Q: The target is a thioredoxin domain-containing protein from Listeriaceae.

Target sequence: MAEQADFALYFFTPMCLGCQQAMKLVDLADETLENTLIGKMDLNYVPELAEQWEITNVPVLLSFKDGELAEVSYKLGNLIDVYEFLKK

Starting minibinder: GESFEIKLYPNGTMEAKVDDRLTMRLDVNGRLTATLRTKNGEVVIEGQADEEVVEEYKEAAKKGPNPELILAYFRLFRKEVRKARKLLQ

Modelled complex:
């Protein structure tokens, strides 16, 4: 049985110019999807996770399956890309 | 689906802002606090996570922030948010 991700993490920072728009797209996609679970985190509070997951920029979405990082996307400029990332 | 803004504090407390009205906290001892803003003021609901869950959180937290801790937090937190919303209907 193919399984969807257990959850996704959306990372932002207060100084990030594109993060507000990307967050709106994430919220809109999340409203359309029934089983998505998304945590939104200020990357400044978790530099250890940024290093561990090799996060190089914000905004970014990460998906997790079975407690493990599965995919990373920095392509958050349109609704379809965000929706497809969260759907899988 | 569901989304939360999350903060992990150095003392191990994890706080999630569910929406403009609902904030949930989980501290290192497993104490759960839901604060819901209503038109008539704040409603505070308190609970306690099971000892097994608390021990899992403590063990995972020794390594600092990690995916297992975040996943366990989300599963517990989502369940508690749903319970809190039902109690306030």
């Amino acid at each position: 049985m193919a399984e969807q991700a257990d959850f996704a993490l959306y990372f932002f920072t207060p100084m990030c110019l594109g993060c507000q728009q990307a967050m709106k797209l994430v919220d809109l996609a999340d409203e359309t999807l029934e089983n998505t679970l998304i945590g939104k985190m200020d990357l400044n509070y978790v530099p250890e996770l940024a290093e561990q997951w090799e996060i190089t920029n914000v905004p970014v979405l990460l998906s997790f399956k079975d407690g493990e990082l599965a995919e990373v996307s920095y392509k958050l400029g349109n609704l379809i890309d965000v929706y497809e990332f969260l759907k899988k | 689906g569901e989304s939360f803004e999350i903060k992990l504090y150095p003392n191990g407390t994890m706080e999630a802002k569910v929406d403009d009205r609902l904030t949930m906290r989980l501290d290192v001892n497993g104490r759960l606090t839901a604060t819901l803003r209503t038109k008539n003021g704040e409603v505070v609901i308190e609970g306690q996570a099971d000892e097994e869950v608390v021990e899992e959180y403590k063990e995972a937290a020794k390594k600092g922030p990690n995916p297992e801790l975040i996943l366990a937090y989300f599963r517990l937190f989502r369940k508690e948010v749903r319970k809190a919303r039902k109690l306030l209907q």

A: Every structure and binding effect here is a computational prediction, not a measurement.

Q: Binder strand residue I6 touches target G39 and M41 and pairs backbones with K40, while helical F74 covers target F7, L9 and L37 through G39. Is I6L with F74M enhancing, neutral or detrimental?

A: Enhancing, as predicted, so this mutant becomes the parent for further substitutions. L6 keeps the same contacts, and M74 rests on target F7 and L37. Flexible methionine may fit more comfortably, though either substitution could be responsible.

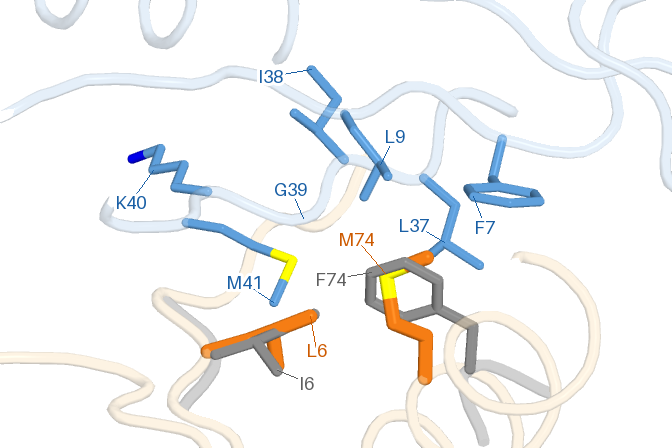
I6L and F74M, old side chains gray and new ones orange, with target F7, L9 and L37 through M41 in blue. Dashes in these pictures mark polar contacts in a single prediction; the text counts only contacts that most of the models share.

Q: Binder G1 hydrogen-bonds to target D30 and L33, S3 touches target I38, and E5 meets target F12. Do G1H, S3R and E5Y make the binder less sticky?

A: Yes, far less sticky in the prediction, so the parent stays. The mutant cannot be placed reliably. Three bulky side chains may crowd the paired strands.

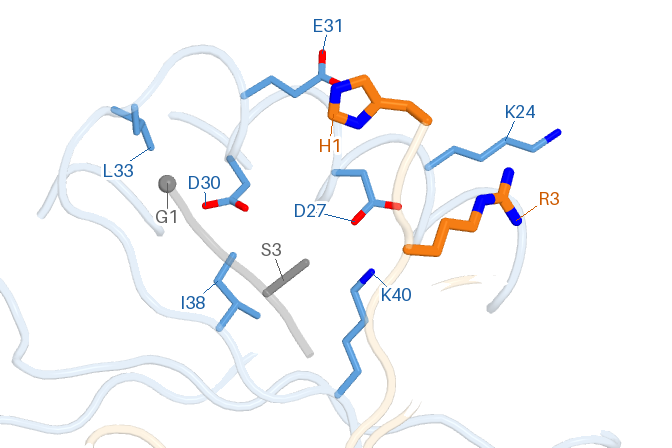
G1H and S3R overlaid on the parent's pose, near target D30, L33 and I38.

Q: I only have budget for improvements. Binder S3 lies against target I38, and P67, in the second helix, against target W53 and F64. Does S3W with P67L qualify?

A: It doesn't; predicted binding drops sharply, and no dependable pose emerges. Both residues grow, so either might be too large for its site.

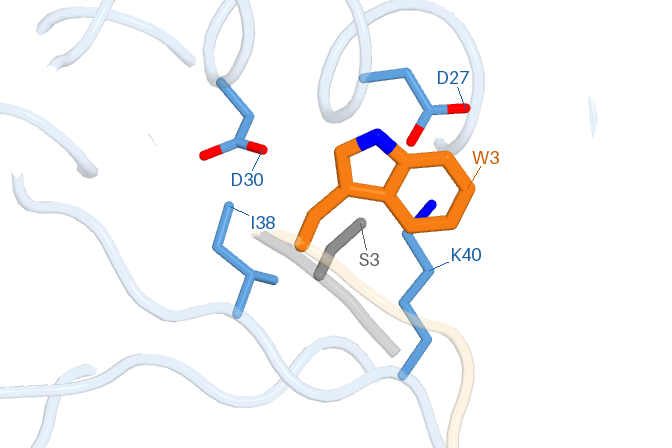
S3W beside target D27, D30, I38 and K40.

Q: E52 and V53, in the binder's first helix, have no consistent target contact. Would E52K with V53K be a gain or a loss?

A: A predicted gain, and both are carried forward. Neither lysine steadily touches the target, so contacts don't explain it. Added positive charge might suit this acidic target at a distance.

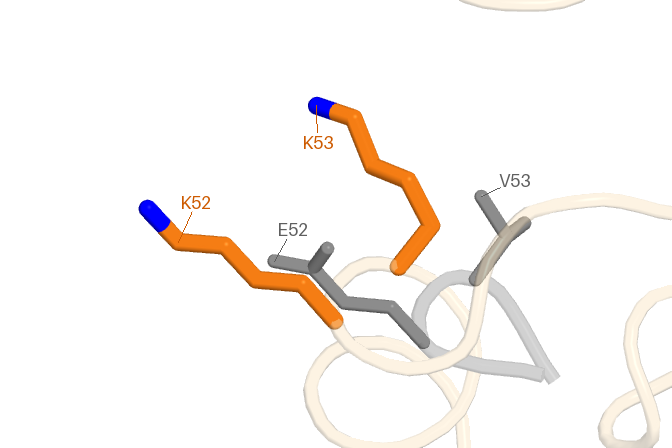
E52K and V53K, with no target residue close enough to draw.

Q: The backbone of binder G1 bonds to target D30 and L33, and that of E2 to target T36 and I38. Binder M74 now touches target F7 and L37 through G39. Briefly, what's the effect of G1Y, E2V and M74I?

A: Strongly negative for computed binding, and the mutant's placement is uncertain. Losing glycine may disturb the terminal hydrogen bonds, or branched isoleucine may fit the helix poorly.

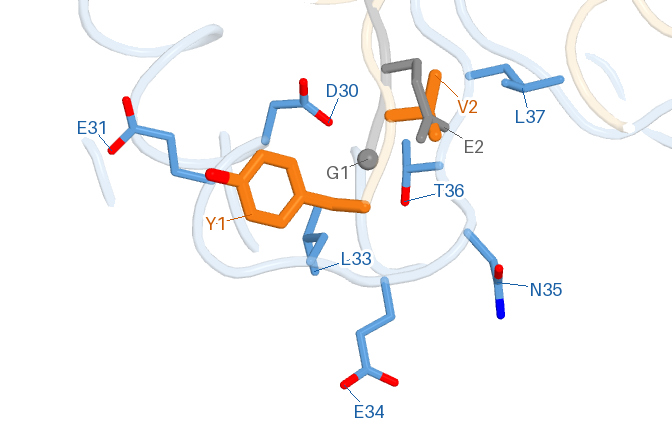
G1Y and E2V near target D30, L33, T36 and L37.

Q: Binder L6 sits on target G39 and M41, L8 grazes that methionine, and helical R78 leans on target L37. True or false: the L6F, L8K, R78M mutant and the parent bind about equally?

A: True, as modelled, and the parent is retained. F6 adds packing against target K40, K8 skims target M41, Y45 and V46, and M78 spreads across target F7, L9 and L37 through G39. But the binder shifts, with P65 leaving target E48 and L49, and P67 trading target W53 for E48 and Q52. Gains and losses may cancel.

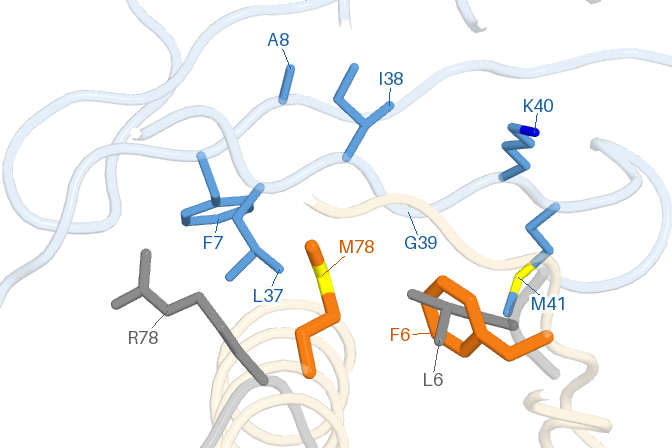
L6F and R78M with target F7 and L37 through M41.

Q: Binder E2 pairs backbones with target T36 and I38, and helical L71 touches target F7. How would you classify E2P with L71E?

A: Detrimental to predicted affinity. P2 only brushes target D30 and I38, and binder G1 loses its hydrogen bonds too. Proline lacks an amide hydrogen, which probably frays the pairing. E71 still touches target F7 but may be repelled by nearby D6.

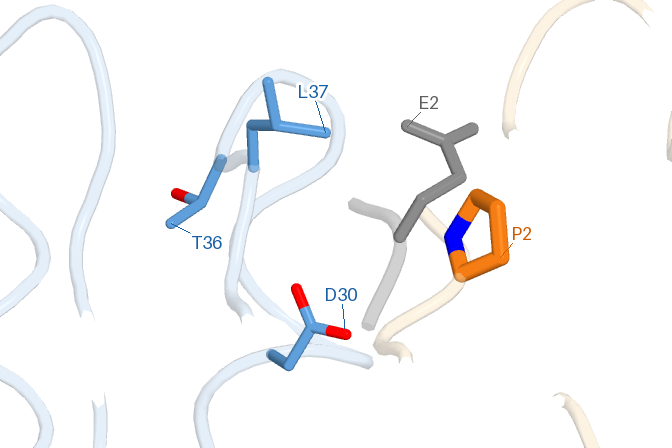
E2P beside target D30, T36 and L37.

Q: Binder G1 bonds to target D30 and L33, S3 touches target I38, and F4 rests on target L37 while pairing with I38 and K40. Is the G1E, S3A, F4I mutant less sticky?

A: Yes, it is expected to be much less sticky. I4 keeps those contacts and A3 gains backbone bonds to target D27 and D30, but the pose moves and the binder's first two residues come unpaired. Repulsion is plausible, since both E1 and E2 lie near target D27.

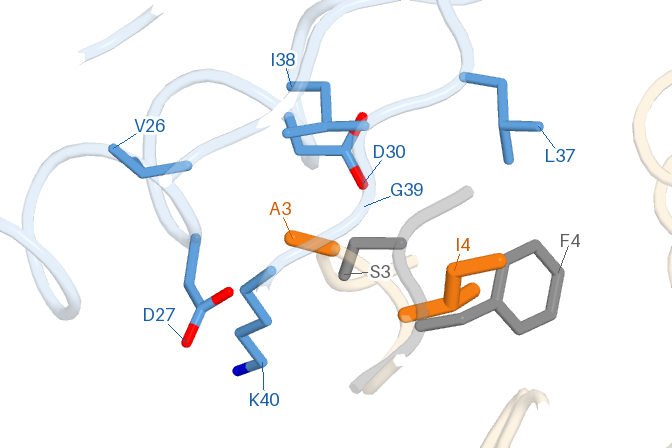
F4I and S3A with target D27, D30, L37, I38 and K40.

Q: In the binder's second helix, I70 touches target L9, and R82 just reaches target E34 and N35. Does I70T with R82K earn a place in my budget?

A: It doesn't; computed binding falls steeply. T70 meets target W53 instead of L9, K82 has no lasting contact, and binder P67 loses target F64. Small, polar threonine probably serves this hydrophobic patch poorly, though its effect isn't isolated.

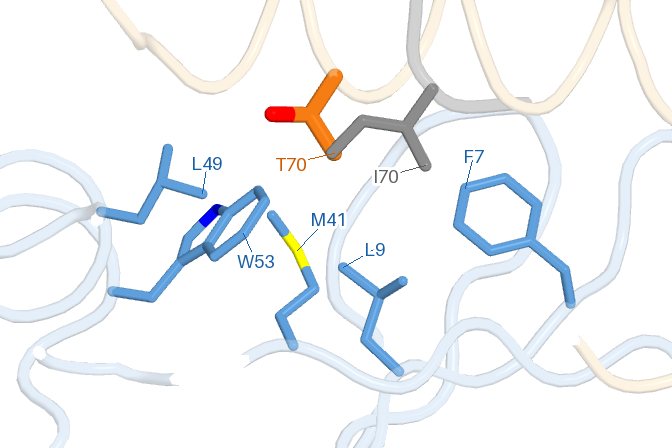
I70T among target F7, L9, M41, L49 and W53.

Q: Binder G1 bonds to target D30 and L33, while L6 covers target G39 and M41 and pairs with K40. Is G1Y with L6E a gain or a loss?

A: A large predicted loss, with no trustworthy pose. Burying glutamate's charge at a nonpolar site is likely costly, but G1Y also appears in an earlier poor mutant and may contribute.

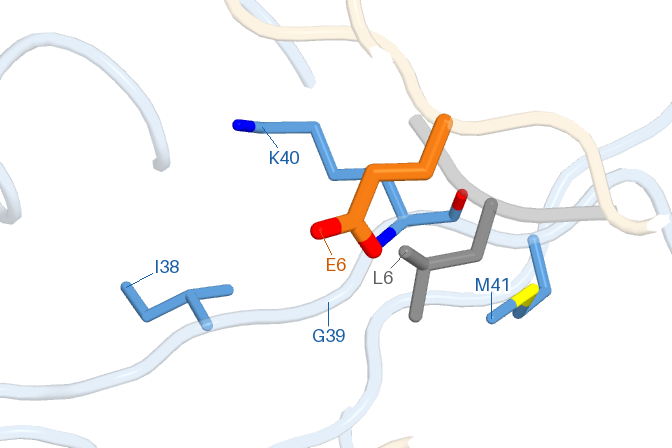
L6E beside target I38 through M41.

Q: Binder F4 touches target L37 and pairs with I38 and K40, and binder L71 touches target F7. What's the effect of F4Y with L71G?

A: Neutral, by prediction, so neither is kept. Y4 preserves the packing and backbone bonds, presumably because the ring remains. G71 hardly reaches target Q4 and F7, suggesting that the leucine contact is dispensable, at least alongside Y4.

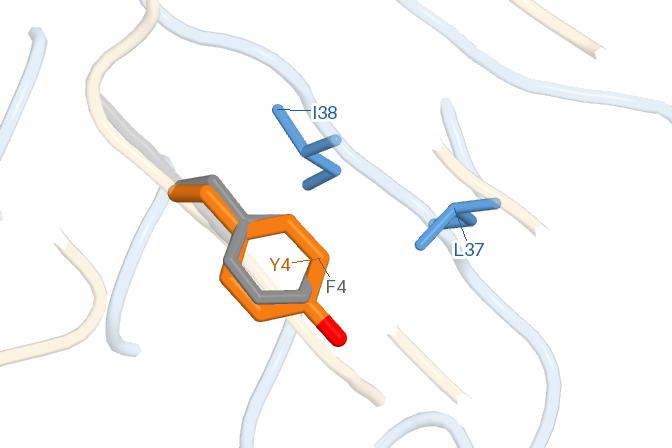
F4Y next to target L37 and I38.

Q: Binder loop residue N66 grazes target L49, P67 sits against target W53 and F64, and helical E80 has no regular target partner. My claim is that N66S, P67A and E80F leave binding about equal. True or false?

A: False; the mutant is predicted to bind better and becomes the parent. S66 and A67 keep the same partners and F80 gains none, so contacts offer no explanation. Alanine may let the helix start settle against the aromatic pair, but no single substitution can take the credit.

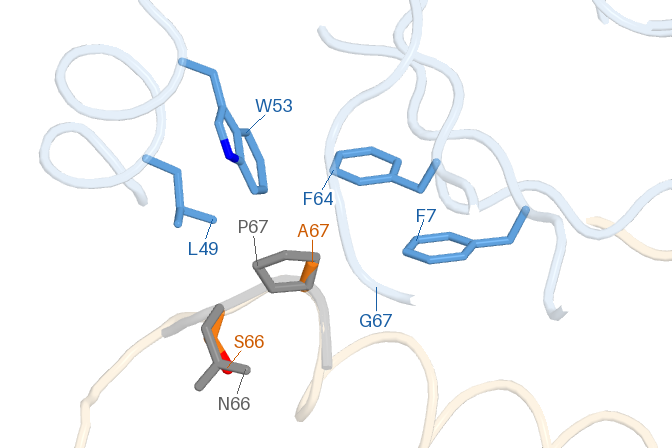
P67A and N66S near target L49, W53 and F64.

Q: Binder N11, in a loop, and A72 and L76, in the second helix, make no persistent target contact. Are N11D, A72L and L76F together enhancing, neutral or detrimental?

A: Enhancing for modelled affinity, and all three join the parent. The new residues don't steadily engage the target either. Larger hydrophobic side chains might brace the binder's own fold, but that is conjecture.

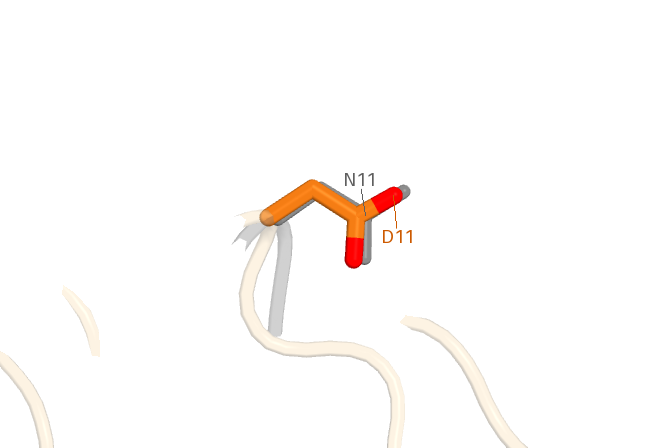
N11D, with no target residue near enough to show.

Q: Binder E2 pairs with target T36 and I38, S3 touches that isoleucine, and I70 now contacts target L9 and M41. Do E2Y, S3E and I70V reduce stickiness?

A: Yes, greatly, according to the prediction. The binder shifts, G1 loses its hydrogen bonds, and Y2 merely skims target K40. E3 lies near like-charged target D27, while V70 moves to target L49 and W53. Repulsion and a smaller hydrophobic anchor may both matter.

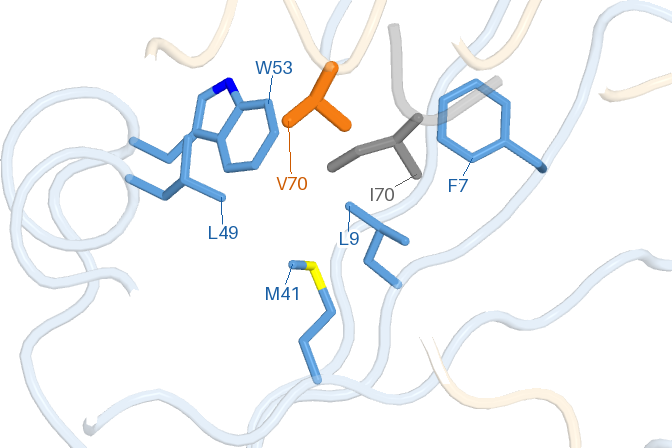
I70V among target L9, M41, L49 and W53.

Q: Binder A67 touches target W53 and F64, I70 meets target L9 and M41, and M74 meets target F7 and L37. Is the A67V, I70Y, M74F mutant worth paying for?

A: No; expected binding is far weaker, with no convincing placement. Enlarging three residues on one helix face probably overfills the interface. The starting design accommodates F74, so suspicion falls more on the other two or on the combination.

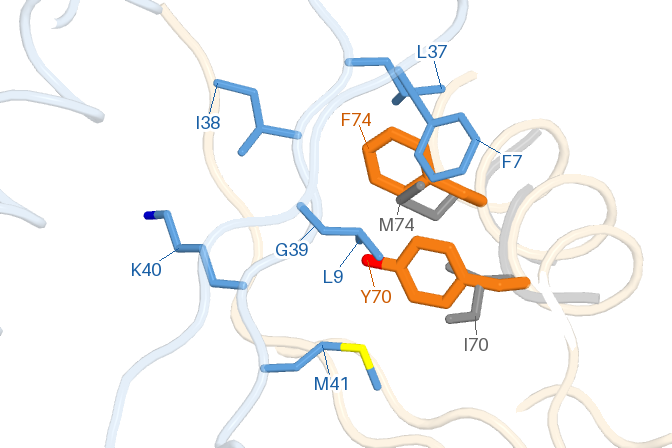
M74F and I70Y overlaid on the parent's pose, with target F7, L9, L37 and M41.

Q: Binder loop residue P65 rests on target E48 and L49, and I70 on target L9 and M41. Would P65I with I70M be a gain or a loss?

A: A loss, as computed. Both keep their partners, with I65 adding target V46 and M70 adding target W53. However, binder A67 loses target F64, and K7 loses target Y45. The new packing may come at the expense of a better fit elsewhere.

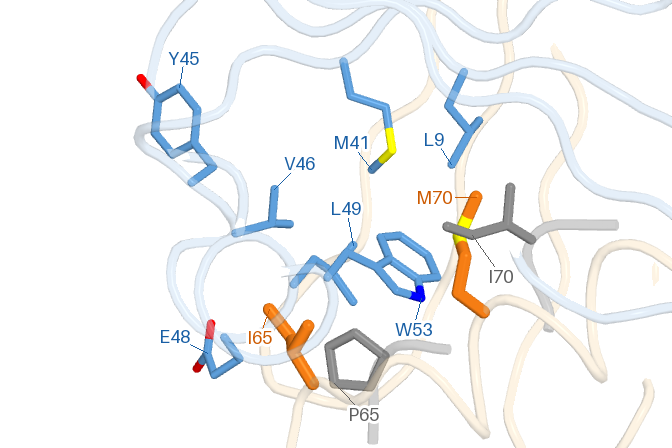
P65I and I70M with target L9, M41, V46, E48, L49 and W53.

Q: Binder L6 touches target G39 and M41 and pairs with K40, K7 lies on target Y45, and L8 brushes target M41. In short, what's the effect of L6G, K7M and L8H?

A: Very negative for predicted binding, leaving the pose unresolved. Glycine removes a hydrophobic side chain and may loosen the strand, though the other substitutions could share the blame.

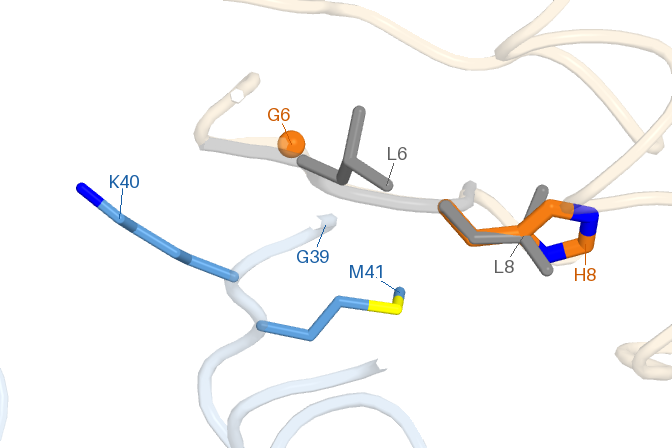
L6G and L8H beside target G39, K40 and M41.

Q: Which design comes out best overall?

A: The parent carrying I6L, N11D, E52K, V53K, N66S, P67A, A72L, F74M, L76F and E80F. It is predicted to bind far better than the start, with a confidently modelled interface.

Final sequence: GESFELKLYPDGTMEAKVDDRLTMRLDVNGRLTATLRTKNGEVVIEGQADEKKVEEYKEAAKKGPSAELILLYMRFFRKFVRKARKLLQ

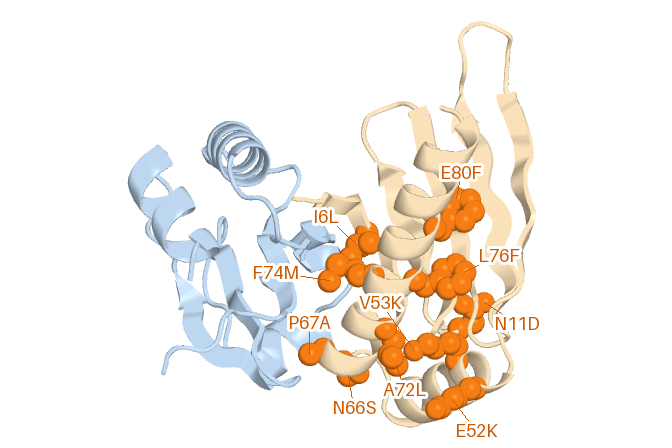
The final complex, target pale blue and binder pale orange, with side chains that differ from the start as orange spheres.

Q: What does this target want from a binder?

A: The predictions favor a strand whose residues 2, 4 and 6 pair backbones with target T36, I38 and K40, led by a glycine bonded to target D30 and L33. Along that binder strand, they favor small serine at 3, an aromatic ring at 4, and a hydrophobic residue such as leucine at 6.

Beside it, they favor a helix with modestly sized nonpolar side chains: alanine at 67 against target W53 and F64, isoleucine at 70 against target L9 and M41, and methionine at 74 against target F7 and L37. Binder P65 and R78 flank this patch, and position 71 seems more forgiving. Substitutions away from the interface can also help, perhaps through charge or fold stability.

The predictions disfavor mutants with bulk at the strand's tip, proline within the pairing, acidic residues near target D6, D27 or D30, or a charged or missing side chain at binder position 6. Every mutant replacing binder G1 or I70 fares worse, though always alongside other substitutions. Extra contacts bring no predicted benefit here when they displace existing ones.